Binder design against a bacterial DNA binding HTH domain-containing protein

The target is a DNA binding HTH domain-containing protein from Bacteria: MDTPVDVSPSDSNSLGSVNAPSETSKRLSALSRRGIHIEDADLITRLDQYSIEDVVELKISRFFDQIGTFYPEDVYDLLMSKVEKPLLIQILRRVGGNQVQAAKILGINRNTLRKKIKQYSL

The starting minibinder is: MRDYEGLSDEELKEEALKLIEELQNGEISLSEFHKEVKKAYDLAGDKEEFEKFVVKNNADKDFPQ

This is the structural model for those sequences.
């Protein structure tokens, strides 16, 4: 029988608090706090107006603008890693490092995920 | 006025990092950035290495170490 979400914690928001809601809620709260700390609420709201594809395209366009006439090599690995690494980080944080669960969420083979984790030193 | 004469390749790379940061902070324009980076590039001993360094560090600006 599931118990309802229990009492409000009396413990402060201080570091090291052991007071926690359900295990799922605790994991999500911890991962969100560690992963993102953005102080500009207006920036967050503006980003929500754009798709991921739009934001990535803008960042890629600015990257090429910034390197100007320099001739880049191996751009595929260079730029794709900038998207893939944070994806892996976010998923791994949300599953507490469980690689089996992370591979399932990502829809990739566990051995493939292990190789990527090693590649990015995660 | 920036003066890159006499700098080693490592010192030129450090100047490039400062320029990338200034661009990110809006302290210089893209046109000013290109002008200054070209000055450093022209003085680099290993131009290919310098170019790769600048390209990589522009890509890395969203993933700090």
């Amino acid at each position: 029988m599931d118990t309802p979400v229990d009492v409000s914690p009396s413990d402060s928001n201080s570091l090291g608090s052991v007071n926690a809601p359900s295990e799922t809620s605790k994991r999500l709260s911890a991962l969100s706090r560690r992963g993102i700390h953005i102080e500009d609420a207006d920036l967050i709201t503006r980003l929500d107006q754009y798709s991921i594809e739009d934001v990535v395209e803008l960042k890629i366009s600015r990257f090429f603008d910034q390197i100007g006439t320099f001739y880049p090599e191996d751009v595929y690995d260079l730029l794709m890693s900038k998207v893939e690494k944070p994806l892996l980080i976010q998923i791994l944080r949300r599953v507490g490092g469980n690689q089996v669960q992370a591979a399932k969420i990502l829809g990739i083979n566990r051995n493939t995920l292990r190789k990527k984790i090693k590649q990015y030193s995660l | 006025m920036r003066d890159y004469e006499g700098l080693s390749d490592e010192e030129l790379k450090e100047e490039a990092l400062k320029l990338i940061e200034e661009l990110q902070n809006g302290e210089i324009s893209l046109s000013e950035f290109h002008k200054e980076v070209k000055k450093a590039y022209d003085l680099a001993g290993d131009k290919e290495e310098f170019e790769k360094f600048v390209v990589k560090n522009n890509a890395d600006k969203d993933f700090p170490q």

All structures and binding outcomes here are computed predictions, not measurements.

Q: With the starting design as the parent, what does E51W in binder helix 3 do?

A: It is predicted to be harmful. Binder E51 rests against target F70 and hydrogen bonds to the backbone of target Y71. With tryptophan, the binder cannot be placed reliably on the target. The large ring may fit poorly, but no dependable contacts show this.

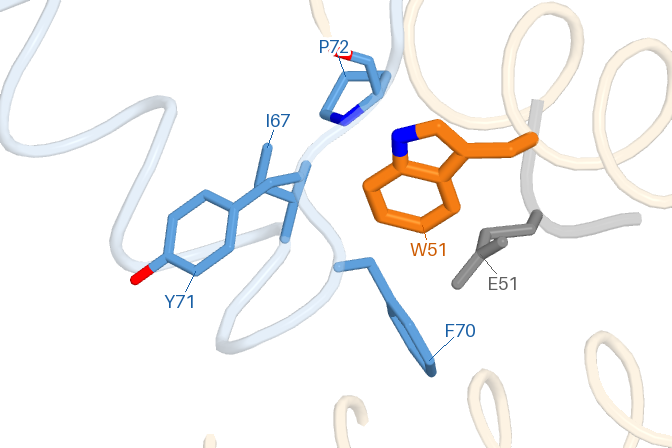
Binder E51W is shown with the old side chain in gray, the new one in orange, and target I67, F70, Y71 and P72 in blue. Throughout, dashed lines are the polar contacts of just the one model drawn; some don't hold up in repeat predictions, and the text doesn't count them.

Q: How does Y41F/K52M/F63L, spanning binder helices 2 and 3, fare?

A: The variant is predicted to bind worse. In the parent, binder Y41 touches target F70, binder K52 forms a salt bridge with target E73, and binder F63 lies against target K82. Methionine cannot keep that charge pair, but the variant's placement is uncertain and no single change can be blamed.

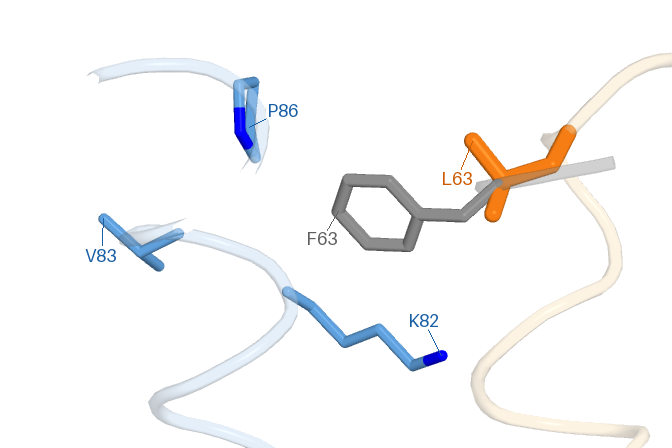
Binder F63L is shown with target K82, V83 and P86.

Q: What follows from L12F in binder helix 1?

A: This change is predicted to be harmless, with binding about the same. Neither side chain makes steady contact with the target, which probably explains the indifference. The parent keeps L12.

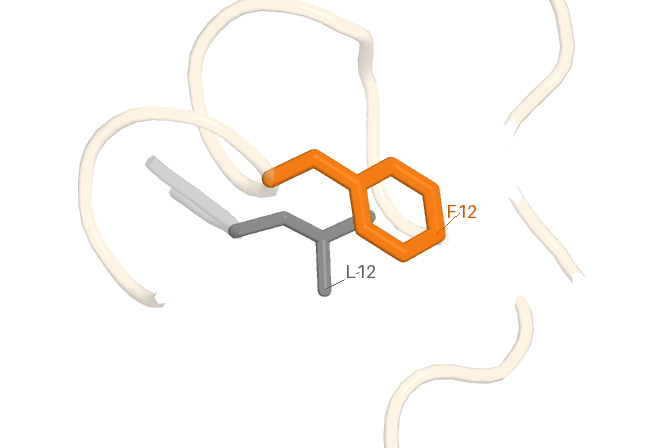
Binder L12F is shown, with no target residue near enough to draw.

Q: What is the effect of L30F/H34M/D60N, in binder helices 2 and 3?

A: Worse binding is predicted. Binder L30 sits against target D65 and Q66, while binder H34 hydrogen bonds to their backbone and touches target G68. Binder D60 pairs with target K82. The variant has no trustworthy bound arrangement, possibly because methionine lacks histidine's hydrogen bonding groups and asparagine lacks aspartate's charge.

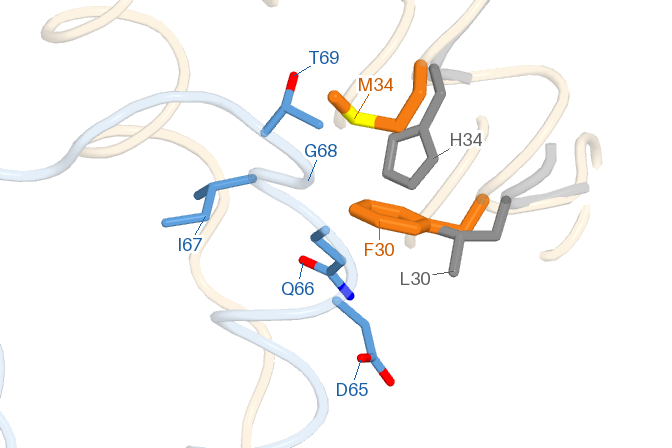
Binder L30F and H34M are overlaid on the parent's pose beside target D65, Q66, I67, G68 and T69.

Q: How does H34I/V54M/F63Q, in the same two helices, compare with the parent?

A: It is predicted to bind worse. Isoleucine cannot make the hydrogen bonds of binder H34, methionine lengthens the side chain facing target F70, and glutamine replaces the ring beside target K82. Any of these could matter, and the modelled complex is too uncertain to say which.

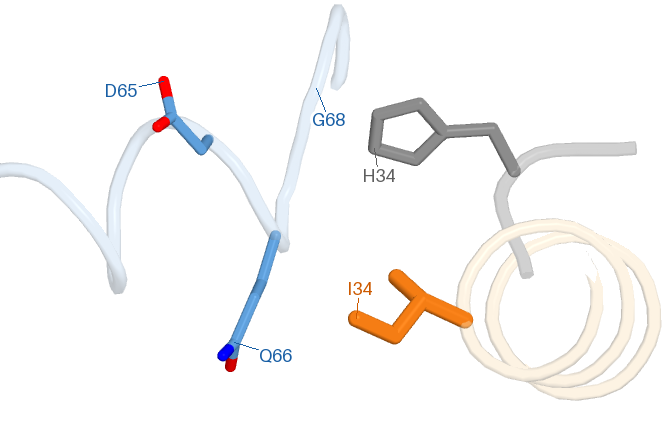
Binder H34I is laid onto the parent's pose near target D65, Q66 and G68.

Q: What happens with E51V in binder helix 3?

A: Valine is predicted to be harmful. It replaces a glutamate that reaches target F70 and the target Y71 backbone. Valine branches close to the main chain, a shape that helices generally disfavor and that may sit awkwardly here. No clear binding mode emerges, so the cause stays open.

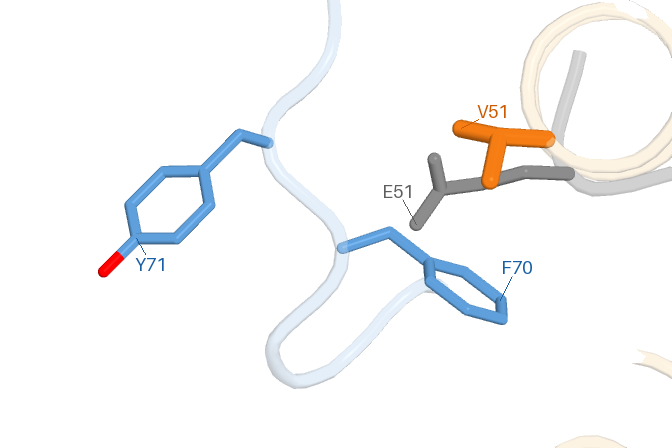
Binder E51V appears beside target F70 and Y71.

Q: What comes of V54Y/V55K/D62Q, all in binder helix 3?

A: Together they are predicted to be harmful. Binder V54 touches target F70, binder V55 nestles against target F63, I67 and F70, and binder D62 forms a salt bridge with target K59. A charged lysine probably suits that nonpolar patch poorly, tyrosine may crowd it, and glutamine gives up the charge pair. These remain inferences, since the variant's position on the target is unresolved.

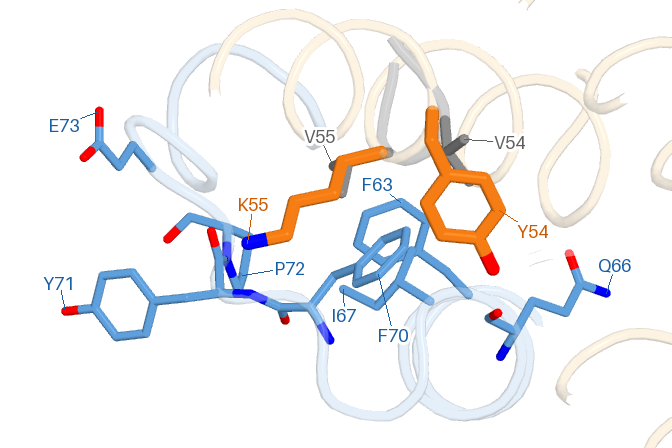
Binder V55K and V54Y are superimposed on the parent's pose with target F63, Q66, I67, F70, Y71, P72 and E73.

Q: How does the binder respond to V37T/K38E/N58V, with two changes in helix 2 and one in helix 3?

A: It is predicted to bind better, and this variant becomes the parent. Binder T37 keeps valine's contact with target F70. Binder E38 hydrogen bonds to target T69, whereas lysine had no steady partner. Binder V58 retains asparagine's contacts with target F63 and I67 and adds target Q66. Both the new bond and a nonpolar side chain on a nonpolar patch plausibly contribute, but their effects cannot be separated.

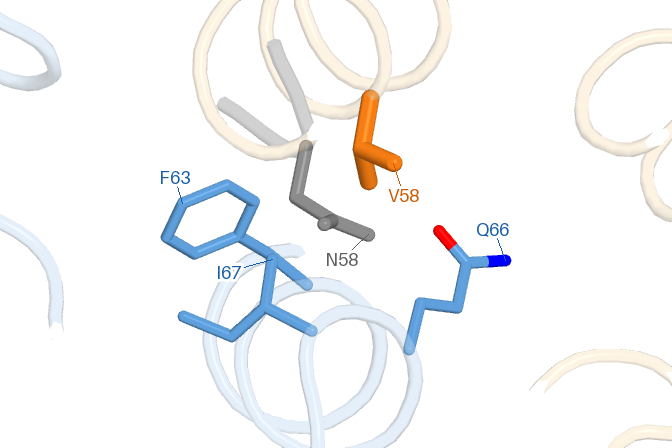
Binder N58V is shown with target F63, Q66 and I67.

Q: What does A59F in binder helix 3 do?

A: The change is predicted to be helpful and is carried into the new parent. Alanine touches only target F63 and L78, while phenylalanine also reaches target L79 and K82. The ring probably fills nonpolar space that a methyl group leaves open. Nearby, binder D62 gains a salt bridge with target R62 and the backbone of binder F63 hydrogen bonds to target K82, although binder D60 loses its salt bridge with that lysine.

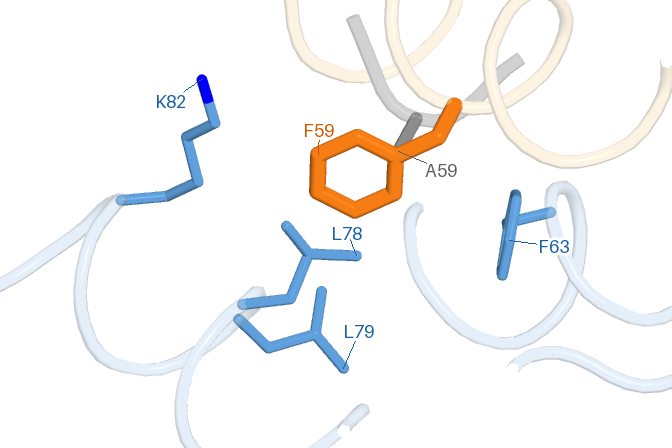
Binder A59F appears among target F63, L78, L79 and K82.

Q: How does F63L in binder helix 3 fare on its own?

A: It is predicted to bind far worse. In this parent, binder F63 lies against target K59, I60, F63, L79 and K82. With leucine, the complex has no dependable arrangement. Since leucine is also nonpolar, the site appears to need the size and flat shape of the ring.

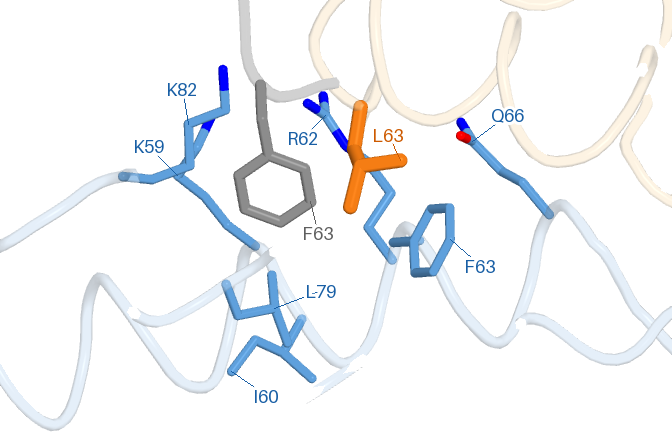
Binder F63L is overlaid on the parent's pose with target K59, I60, R62, F63, Q66, L79 and K82.

Q: What is the effect of E51A in binder helix 3?

A: Alanine is predicted to be harmless, leaving binding about the same, and the parent keeps E51. Binder A51 still touches target F70 but loses the hydrogen bond to the target Y71 backbone, so that bond seems dispensable here. The tryptophan and valine results may therefore reflect shape, though they come from an earlier parent.

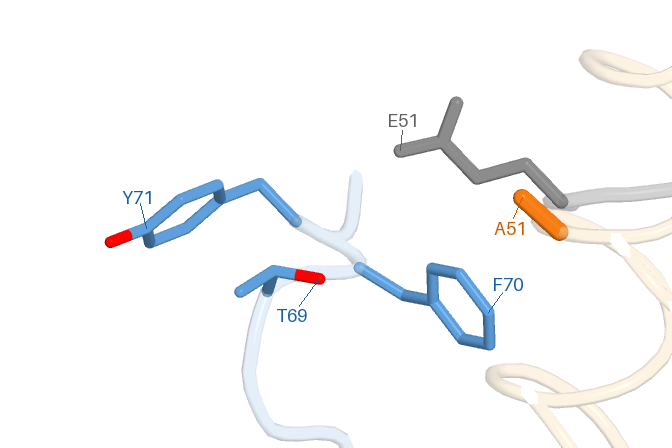
Binder E51A is shown beside target T69, F70 and Y71.

Q: What happens with D62N/P64G, at the end of binder helix 3 and in the loop after it?

A: Better binding is predicted, making this variant the parent. Binder N62 keeps a backbone hydrogen bond to target K59 and gains a hydrogen bond to target Q66, while giving up the salt bridge with target R62 and the contact with target F63. Binder P64 only grazes target K82, but the backbones of binder G64 and Q65 both hydrogen bond to it, replacing the bond from binder F63. Glycine's flexibility may let the tail settle around the lysine, although neither change is tested alone.

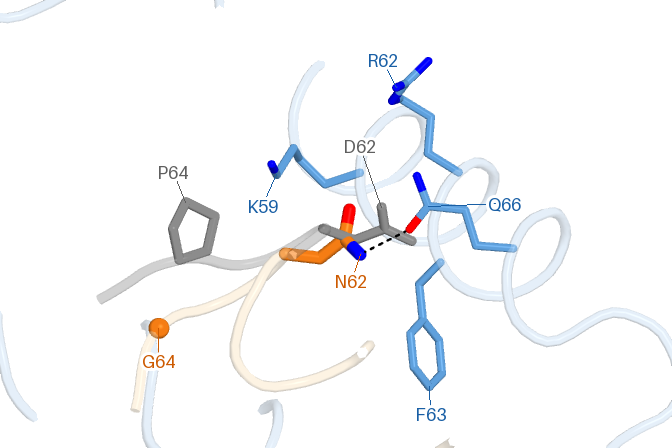
Binder D62N and P64G are shown with target K59, R62, F63 and Q66.

Q: How does E51D/F63L, in binder helix 3, compare with the parent?

A: The variant is predicted to bind far worse. Binder D51 keeps glutamate's contacts and also leans on target Y71. Binder L63 still meets target K59 and F63 but no longer reaches target I60, L79 or K82, and binder Q65 loses its bond to target K82. New contacts from binder T37 and F50 to target F70 evidently do not compensate. Leucine is the likelier cause, given its effect alone.

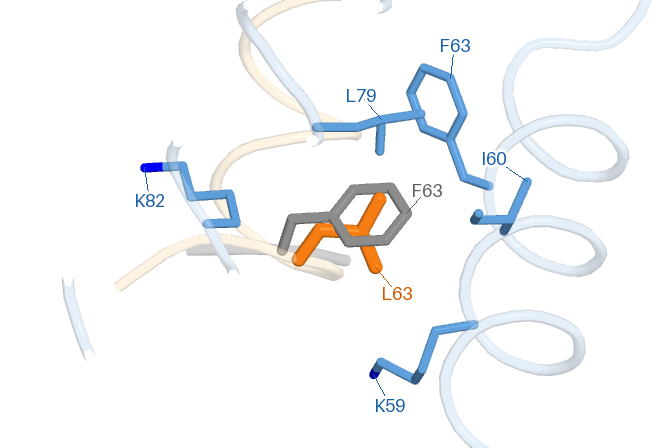
Binder F63L appears with target K59, I60, F63, L79 and K82.

Q: What follows from F33W/K52I/V55L, in binder helices 2 and 3?

A: This combination is predicted to be very harmful. Binder W33 hydrogen bonds to the backbone of target Q66, a residue that phenylalanine only brushes. However, binder I52 has no steady partner in place of the salt bridge with target E73, and binder H34 loses contact with target G68. Binder L55 touches target I67, F70 and P72, just as valine does. The lost charge pair or crowding by larger side chains could be responsible.

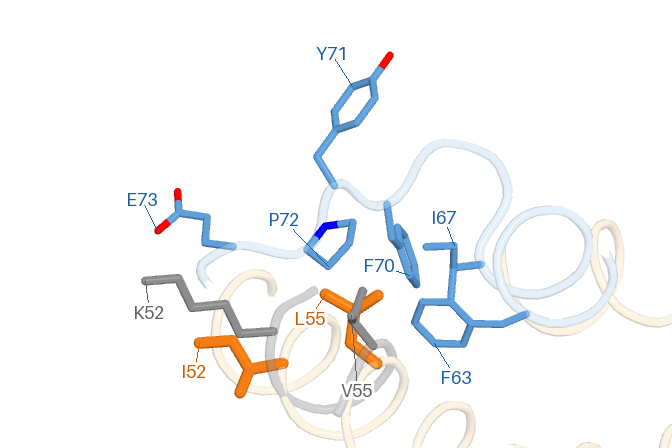
Binder V55L and K52I are shown near target F63, I67, F70, Y71, P72 and E73.

Q: What comes of H34R/V58R/N62F, in the same two helices?

A: Far worse binding is predicted. The changes remove the histidine that bonds to the backbone of target D65 and Q66, put a charge where binder V58 meets nonpolar target F63 and I67, and take away the amide that bonds to target Q66. Each is a plausible cost, but the variant cannot be positioned with enough certainty to tell them apart.

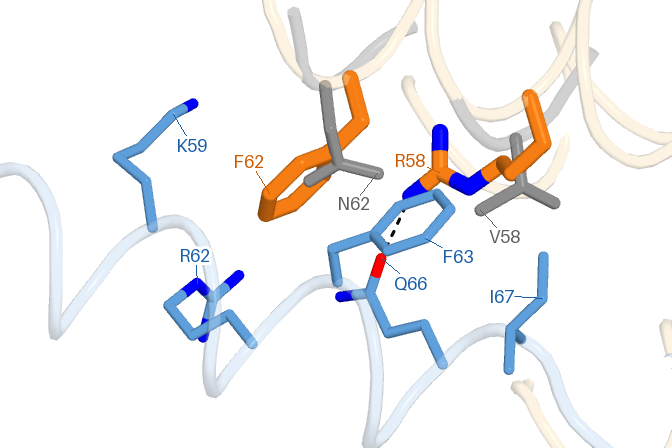
Binder N62F and V58R are laid onto the parent's pose beside target K59, R62, F63, Q66 and I67.

Q: How does the binder respond to H34Y/E51R/N62S, again in helices 2 and 3?

A: It is predicted to bind worse. Binder Y34 still touches target G68 and bonds to the backbone of target D65, but loses the bond to target Q66. Binder R51 keeps glutamate's contacts and adds a salt bridge with target E73, while binder S62 preserves asparagine's hydrogen bonds. The bond lost at binder position 34 may matter, though such similar contacts do not clearly explain the result.

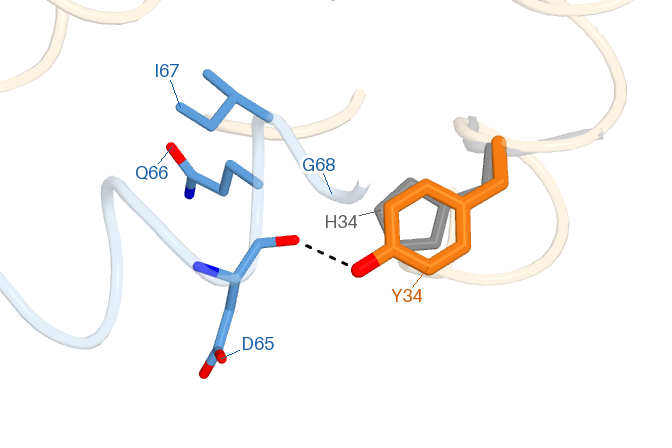
Binder H34Y is shown with target D65, Q66, I67 and G68.

Q: What does F59M/N62R/F63L in binder helix 3 do?

A: It is predicted to be very harmful. Binder M59 loses the ring's contact with target L78, and binder L63 merely grazes target K59. Binder R62 touches target Q66 without hydrogen bonding to it and brings a positive charge close to target R62. Binder D60 regains its salt bridge with target K82, but binder G64 and Q65 lose their bonds to that lysine, and binder V55 parts from target F70. Poorer packing and charge repulsion probably both contribute.

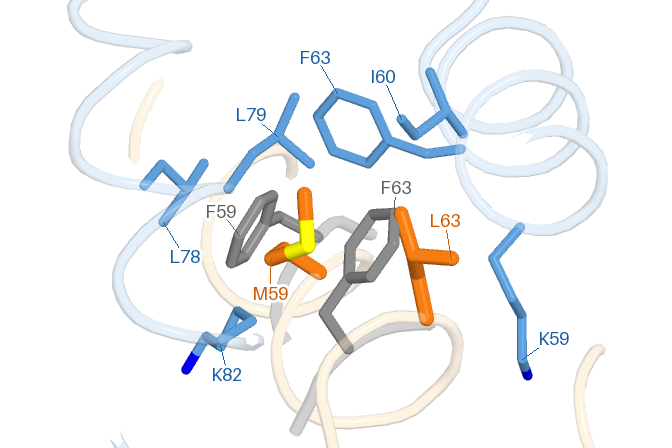
Binder F59M and F63L appear with target K59, I60, F63, L78, L79 and K82.

The best design overall carries V37T/K38E/N58V/A59F/D62N/P64G and is predicted to bind far better than the start, with a confidently modelled interface. Its sequence is: MRDYEGLSDEELKEEALKLIEELQNGEISLSEFHKETEKAYDLAGDKEEFEKFVVKNVFDKNFGQ

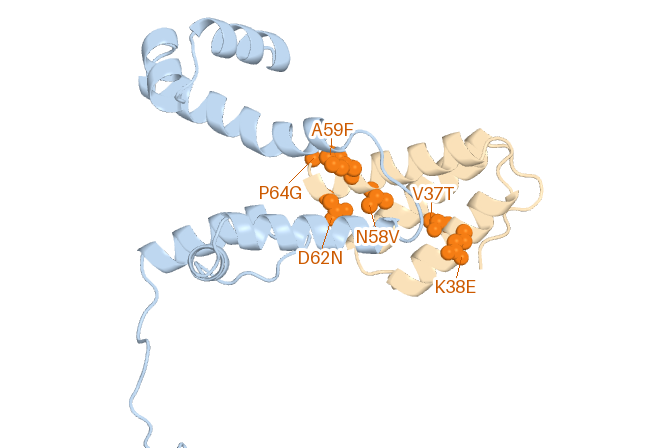
The whole final complex is shown with the target in pale blue, the binder in pale orange, and the side chains that differ from the start as orange spheres.

For this target, the predictions favor aromatic rings at binder positions 59 and 63, which together cover target F63, L78, L79, K82 and their neighbors. These two have the clearest support, because each is tested by a single change. Combined changes suggest compact nonpolar side chains at binder positions 54, 55 and 58, against target F63, I67 and F70.

Around that core, the predictions favor binder H34 for bonding to the target backbone, K52 for pairing with target E73, a small neutral polar residue such as N62, and a flexible G64 beside target K82, though none of these is tested alone. Binder position 51 accepts glutamate or alanine. The changes to avoid are leucine at binder position 63, tryptophan or valine at 51 and, more tentatively, positive charges on the nonpolar patch or next to target R62.